# Antibody side chains at the surface of a DUF433 protein

Target, a DUF433 domain-containing protein: MDNTMDEKNGAKLLGRHIVANPQICHGQPTFLGTRVFVQDVLEQVSSGMAWEAIIEEWNGSITKEAIAEAVHLATQALLRHADEFIVEATSA

Starting antibody Fv: VH: QVQLQQSGAELARPGASVKLSCKASGYTFTTHIMQWLKQRPGQGLEWIGAIYPGDGYFKFTQKFKDKATLTADKSSTTAYMQLSSLASEDSAVYYCARDHPDLLGMDYWGQGTTLTVSS VL: QAVVTQESALTTSPGETVTLTCRSSTGAVAGGKTANWVQEKPDHLFTGLIGGTSNRFPGVPARFSGSLIGDKAALIITGAQTEDEAIYFCALEYLLIYVFGGGTKLTVL

In silico complex, binder last:
């Protein structure tokens, strides 16, 4: 009946630096205490951007430890969900 | 000075609920994760979960996700842990500890709250 | 989850260097896995010493240091003092989840 408690039950720490809230941007992970999307930082890493430059791009709001955690979390996600990348993924 | 002052000892019956408190002072409450830990008599430490008081984000171990609820009140700089459906194995000393975001660990600890669940 | 193993007890003398170790059942202390070291004195007085494997917290005496030795984490007390007699817990942290060892009782004679 009263749904006022649903938001806090959905807000998760994924690690020390990374969070997700299903009520915000479809639960896309962000860095704790910021509005910086983990996806954006991981794309910067994948493009070969130096981590010092990534930190400067976000005005020092994230740390090297936070970037490393994003990579570790992505590694765990890949390890646990590797089958989703195998042949016959749904058509876009 | 950073201090974590925990609530006093609790005596409860099986099946009841209890809410433990951890009053923080000497730092900006909303910028540090707060950890919760359990120590049963003669046993080591067990991590329960964590809360970020700034936005209320939390995490639990699998074991405690249906046992514990973590909240924080920014205006009183107090973190809370509610334990439900109490049983004898919940008798323990419970600690809050502040997480250091840059040095990556628990630097300041509360004095502990003893919970006794007796039939 | 992982089992974290520590020596159950160690004895040292004032002025000696003593090393406490911390091993994970699931592999090396490496990658995103880091060690925390916490001191327990009577009565349940807990003080953080080291976070992130090697980061000494402010106010912790310089004789305490954290490092890796092989695939284990280590707490090194260089020049042990009588007030260092305590129980030392290692906790291994990964993605904010902590697993504690059983603690090492250090006696300083």
């Amino acid at each position: 009946m009263d749904n006022t408690m649903d938001e806090k039950n959905g807000a998760k720490l994924l690690g020390r630096h990374i969070v997700a809230n299903p009520q915000i941007c479809h639960g896309q992970p962000t860095f704790l205490g910021t509005r910086v999307f983990v996806q954006d930082v991981l794309e910067q890493v994948s493009s070969g951007m130096a981590w010092e430059a990534i930190i400067e791009e976000w005005n020092g709001s994230i740390t090297k430890e936070a970037i490393a955690e994003a990579v570790h979390l992505a590694t765990q996600a890949l390890l646990r969900h590797a089958d989703e990348f195998i042949v016959e993924a749904t058509s876009a | 000075q950073v201090q974590l002052q925990q609530s006093g000892a609790e005596l409860a019956r099986p099946g009841a609920s209890v809410k433990l408190s951890c009053k923080a002072s000497g730092y900006t409450f909303t910028t540090h994760i707060m950890q919760w830990l359990k120590q049963r008599p003669g046993q080591g430490l067990e991590w329960i979960g964590a809360i970020y008081p700034g936005d209320g984000y939390f995490k639990f171990t699998q074991k405690f996700k249906d046992k514990a609820t973590l909240t924080a009140d920014k205006s009183s700089t107090t973190a809370y842990m509610q334990l439900s459906s109490l049983a004898s194995e919940d008798s323990a000393v419970y600690y809050c500890a502040r997480d250091h975001p840059d040095l990556l660990g628990m630097d300041y600890w509360g004095q502990g709250t003893t919970l006794t669940v007796s039939s | 989850q992982a089992v974290v193993t520590q020596e159950s007890a160690l004895t040292t003398s004032p002025g000696e260097t003593v090393t406490l170790t911390c091993r994970s059942s699931t592999g090396a202390v490496a990658g995103g896995k880091t060690a925390n070291w916490v001191q327990e004195k009577p009565d349940h007085l807990f003080t953080g010493l080291i976070g992130g494997t090697s980061n000494r917290f402010p106010g912790v005496p310089a004789r305490f240091s954290g490092s890796l030795i092989g695939d284990k984490a280590a707490l090194i007390i260089t020049g042990a003092q009588t007030e260092d007699e305590a129980i030392y817990f290692c906790a291994l942290e990964y993605l904010l989840i902590y697993v504690f060892g059983g603690g090492t009782k250090l006696t300083v004679l």

The site combines a loop region of the target, including A11 to R16, V19 and L32, with a helical face bearing E65, E69, H72, L73 and Q76. Antibody residues are marked VH or VL and numbered sequentially along each chain; unmarked residues belong to the target. All structures and binding outcomes here come from computation, not measurement. Each mutant is built on, and compared with, the running best, initially the starting Fv.

## The heavy-chain loops and CDR-L1

VH T31S changes a CDR-H1 threonine that makes no steady target contact. Predicted binding is about the same. Serine also stays clear of the target, so the lost methyl group probably matters little.

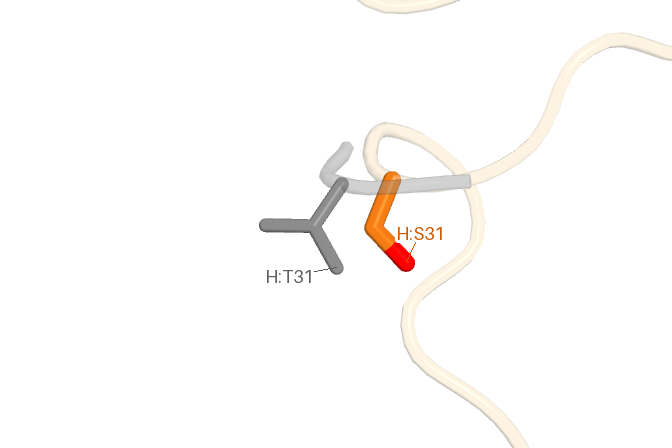
VH T31S, with no target residue near enough to draw; close-ups show old side chains in gray, new ones in orange and target residues in blue. In every panel, a dashed line is a polar contact in that particular model; the discussion ignores those that don't recur across predictions.

VH F58L replaces a CDR-H2 phenylalanine that rests against K8, A11 and K12 and forms backbone-to-backbone hydrogen bonds with A11 and L13. The calculation shows no clear preference. Leucine touches D6 instead but keeps the hydrogen bonds, suggesting that the backbone matters more here than the ring.

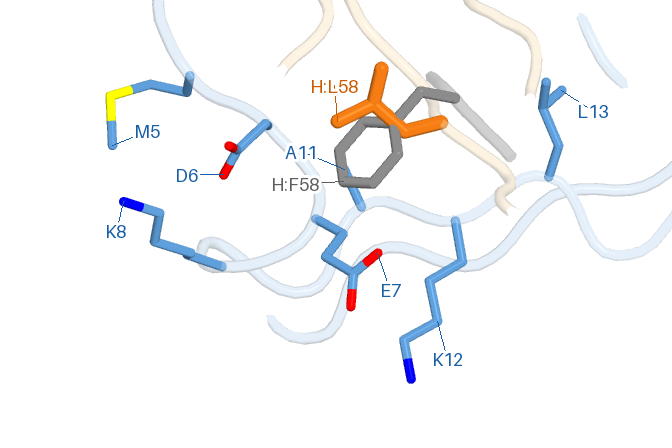
VH F58L beside the target stretch M5 to K8 and A11 to L13.

The next mutant is VH L104D + VL G31N + VL L95K. Beforehand, VH L104 lies against R16 and E65, VL G31 grazes H72, and VL L95 contacts E69 and L73. Predicted affinity falls, and the pose shifts. VH D104 forms a salt bridge with R16, VL N31 has no steady contact, and VL K95 keeps L73 but sits near the positive R80. Charge repulsion may contribute, although no single change can be blamed.

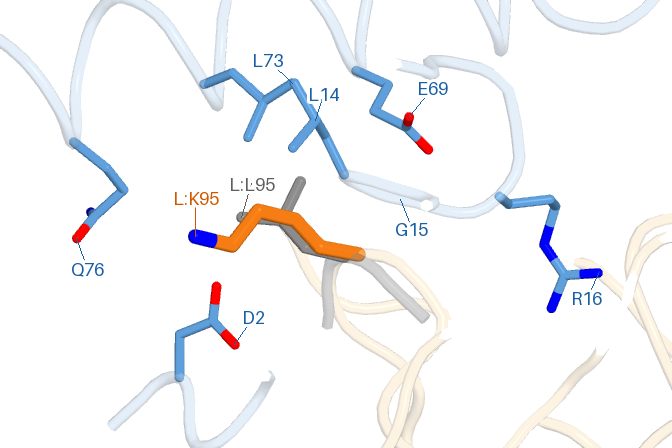
VL L95K with nearby target residues, including E69, L73 and Q76.

VH I33F enlarges a CDR-H1 side chain nestled against L13, R16 and L32. Predicted binding is weaker. Phenylalanine keeps both leucine contacts but loses R16, and the antibody moves, drawing VH Y57 away from K12, A20 and N21. The ring is probably too bulky for this space.

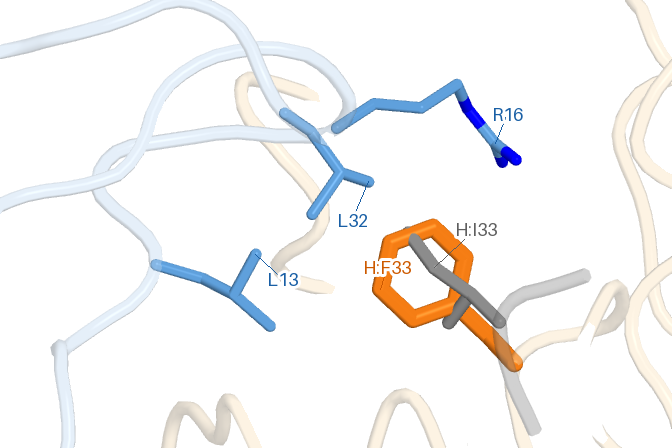
VH I33F with target L13, R16 and L32.

VL V29I lengthens a CDR-L1 residue with no stable target contact. Predicted affinity holds level. Isoleucine does not reach the target either, and the loss of some VH Y57 and VH F58 contacts has no apparent cost.

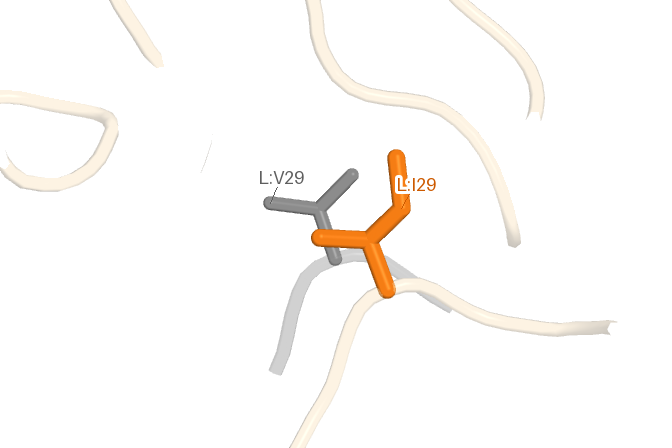
VL V29I, with no target residue near enough to draw.

## The CDR3 loops and the helical face

VH F58L + VH L104G + VL Y94E revisits the phenylalanine beside K8, A11 and K12 and the CDR-H3 leucine against R16 and E65. It also replaces a CDR-L3 tyrosine that contacts H72 and Q76 and hydrogen bonds to the latter. Predicted binding is stronger, and this mutant becomes the running best.

VH L58 retains the backbone bonds and touches D6 and E7, while VH G104 only brushes R16. VL E94 hydrogen bonds to H72, whose ring can donate a hydrogen to a carboxylate. VL L95 also reaches H72, and VL G32 loses its bond to it. Because VH F58L alone is neutral, the gain probably involves the other changes, but their shares are unresolved.

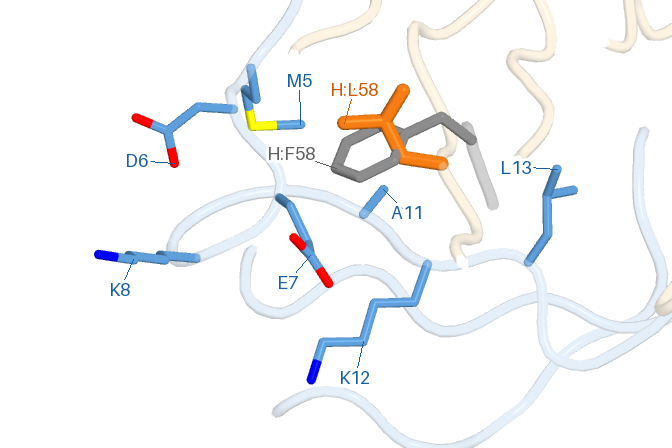
VH F58L with target residues including D6, E7, A11 and L13.

VL L95H alters the CDR-L3 leucine that now lies among G15, E69, H72 and L73. Predicted affinity falls sharply. Histidine keeps only H72 and L73, and the pose shifts. Together with the earlier lysine mutant, this suggests that the spot suits an aliphatic side chain better than a polar one.

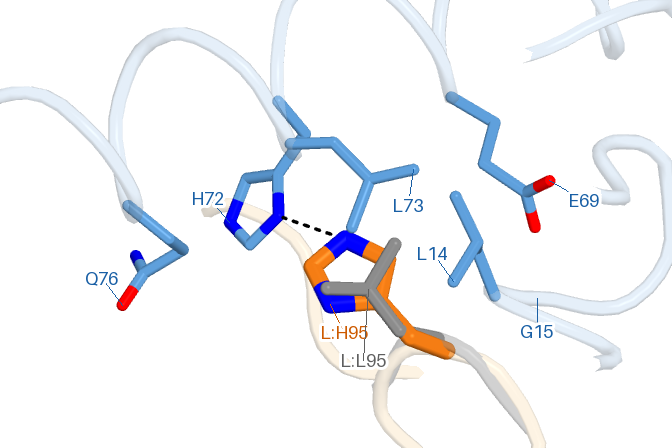
VL L95H with target residues including G15, E69, H72 and L73.

## CDR-H2 and the rim of the site

VH G56N adds a side chain to a CDR-H2 glycine that just reaches M5. There is little change in predicted binding. Asparagine makes only glancing contact with A11, consistent with a peripheral position.

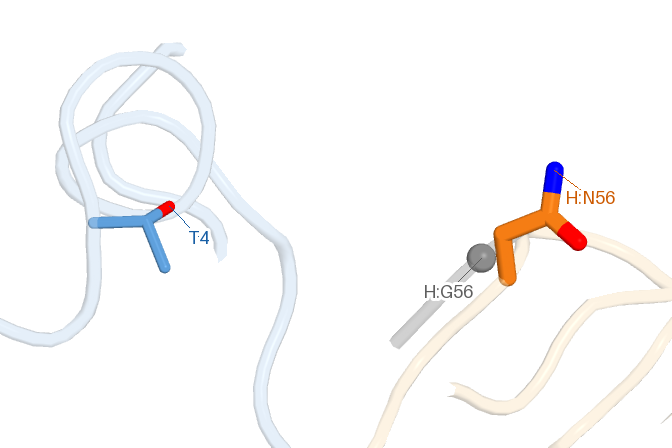
VH G56N near target T4.

In VH Y52A + VH Y57M + VH G104E, the first tyrosine contacts L32, the second spreads over A11, K12, L13, V19, N21 and L32, and the glycine skims R16. The mutant is neither favored nor disfavored by the calculation. VH A52 still reaches L32, VH M57 keeps A11, L13 and V19, and VH E104 meets R16 and E65. VH D102 comes near the like-charged E65, and VH L58 loses its bond to A11. Neither ring appears essential, though gains and losses may cancel.

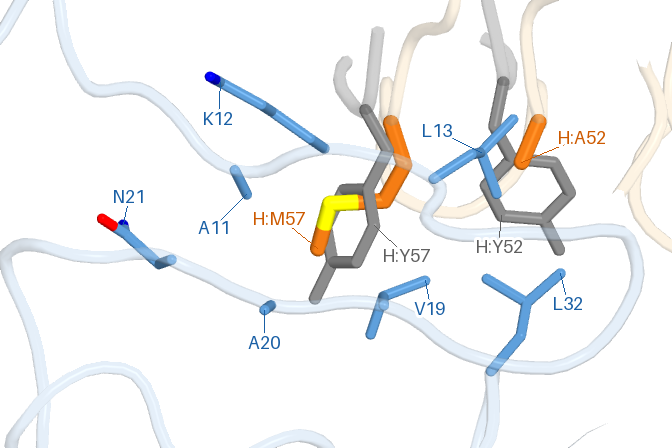
VH Y57M + VH Y52A with target residues including A11, L13, V19 and L32.

VL G31L replaces a CDR-L1 glycine whose backbone hydrogen bonds to H72 in the running best. Predicted affinity is essentially unchanged. Leucine loses the bond and only grazes H72, so that bond seems to contribute little.

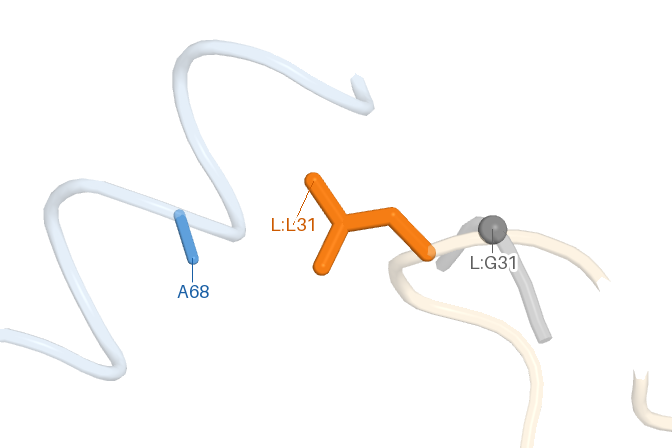
VL G31L near target A68.

VH Y57A trims the tyrosine that covers A11, K12, L13, V19, N21 and L32. This change is favored by the calculation and is carried into the new running best. Alanine touches only A11 and L13, while nearby VH K59 gains a hydrogen bond to the L13 backbone. A small side chain may let CDR-H2 settle better against the target loop, despite covering less of it.

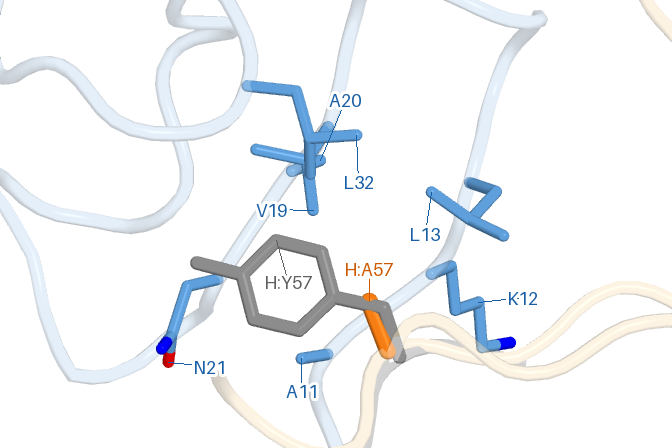
VH Y57A with target A11 to L13, V19 to N21 and L32.

VH A50M extends a CDR-H2 alanine that lightly touches L13. Predicted binding is much weaker. Methionine makes fuller contact with L13, but VH I33 loses L13, R16 and L32. The longer side chain probably crowds out the isoleucine, and a new bond from the VH H100 backbone to R16 does not compensate.

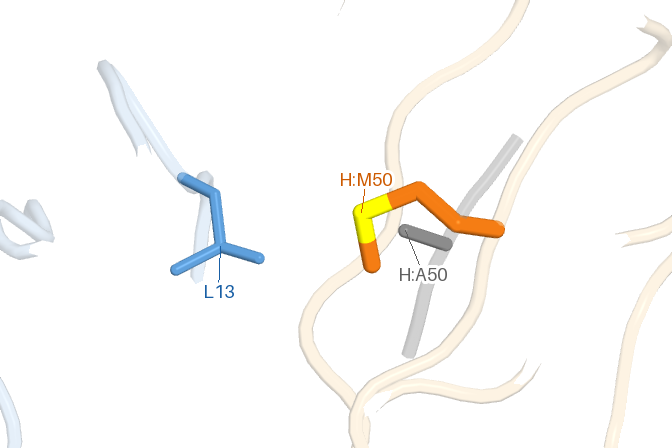
VH A50M beside target L13.

## Polar contacts with R16, H72 and the loop backbone

VL E93D shortens a CDR-L3 glutamate that forms a salt bridge with R16. Predicted affinity stays about where it was. Aspartate preserves the bridge, so either length seems able to reach the flexible arginine.

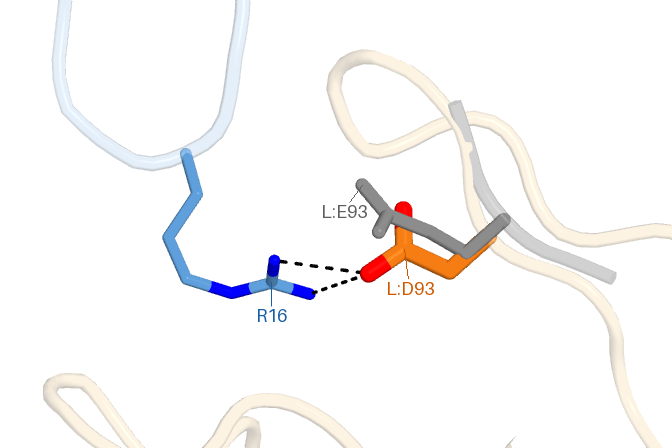
VL E93D beside target R16.

VL E94D shortens the adjacent glutamate, which lies against H72 and hydrogen bonds to it. The calculation rates the two about equally. Aspartate gives up the close packing but keeps the hydrogen bond, which is probably the more useful interaction.

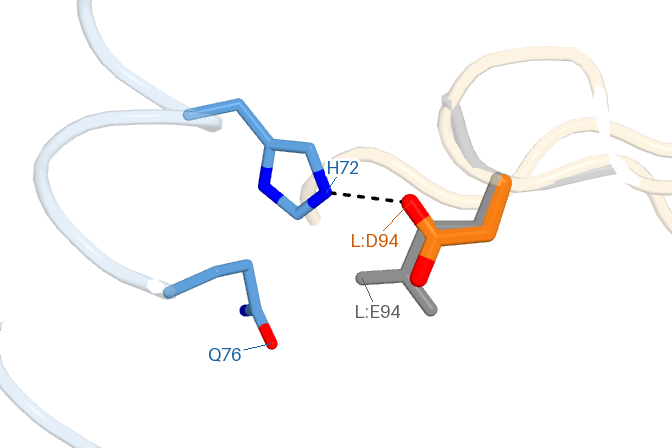
VL E94D with target H72 and Q76.

VH D55W + VH K59R + VH D99Y changes an aspartate at the edge of V19, a lysine bonded to the L13 and L14 backbone, and a CDR-H3 aspartate salt-bridged to R16. The combination is disfavored by the calculation. VH W55 gains contact with V19, L32 and G33, while VH R59 keeps only the L13 hydrogen bond. VH Y99 touches R16 without a salt bridge, VL Y98 loses its bond to R16, and VL E93 nears the negative E69. Disrupted pairing around R16 is a plausible cause, though the changes are not separated.

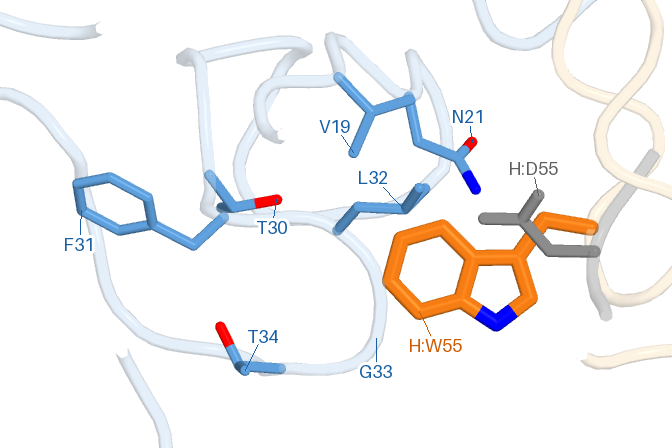
VH D55W with target residues including V19, L32 and G33.

VH A57S + VH L58Y + VH H100N alters the alanine against A11 and L13, the leucine backbone-bonded to both, and a CDR-H3 histidine in slight contact with R16. Predicted binding remains similar. VH S57 and VH N100 keep their predecessors' contacts. VH Y58 retains the backbone bonds, touches E7, G10 and K12, and hydrogen bonds to the E7 backbone, while VH K59 loses its L13 bond. These exchanges may offset one another.

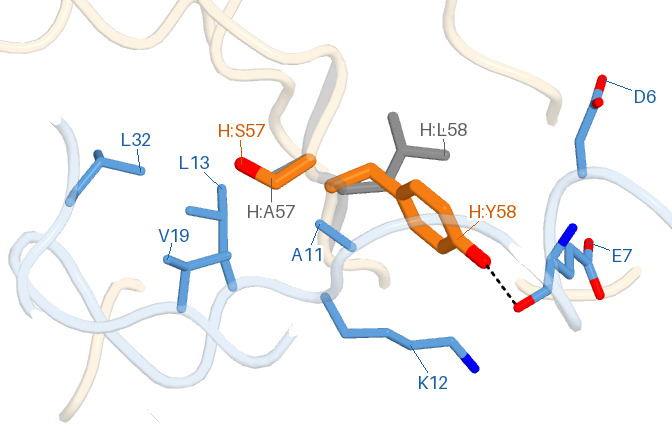
VH L58Y + VH A57S with target residues including E7, A11, K12 and L13.

## The interface as a whole

The best design overall carries VH Y57A + VH F58L + VH L104G + VL Y94E. Its predicted binding is much stronger than that of the starting Fv, and its modelled interface is moderately confident.

Final Fv: VH: QVQLQQSGAELARPGASVKLSCKASGYTFTTHIMQWLKQRPGQGLEWIGAIYPGDGALKFTQKFKDKATLTADKSSTTAYMQLSSLASEDSAVYYCARDHPDLGGMDYWGQGTTLTVSS VL: QAVVTQESALTTSPGETVTLTCRSSTGAVAGGKTANWVQEKPDHLFTGLIGGTSNRFPGVPARFSGSLIGDKAALIITGAQTEDEAIYFCALEELLIYVFGGGTKLTVL

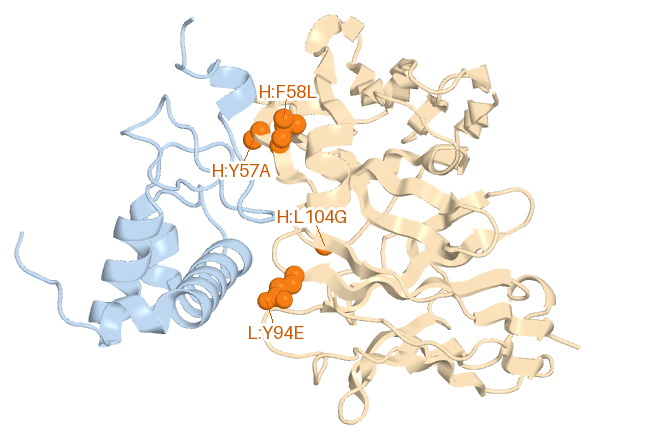
The final complex, with the target in pale blue, the antibody in pale orange and side chains that differ from the start as orange spheres.

Along the target loop, the predictions favor a small residue at VH 57, backbone pairing of VH 58 with A11 and L13, and VH K59 bonded to the L13 and L14 backbone. The side chain at VH 58 can vary. L13 and L32 suit compact hydrophobic contact from VH I33, with a small alanine at VH 50; VL L96 also covers L13, and VH Y52 meets L32.

For R16, the favored designs supply acids at VH 99 and VL 93 and a hydrogen bond from VL Y98. On the helical face, they place leucine at VL 95 against E69, H72 and L73, and either acid at VL 94 to bond with H72. The predictions argue most clearly against added bulk at VH 33 or VH 50 and histidine at VL 95. With less certainty, they also argue against lysine at VL 95 and removal of the acid at VH 99.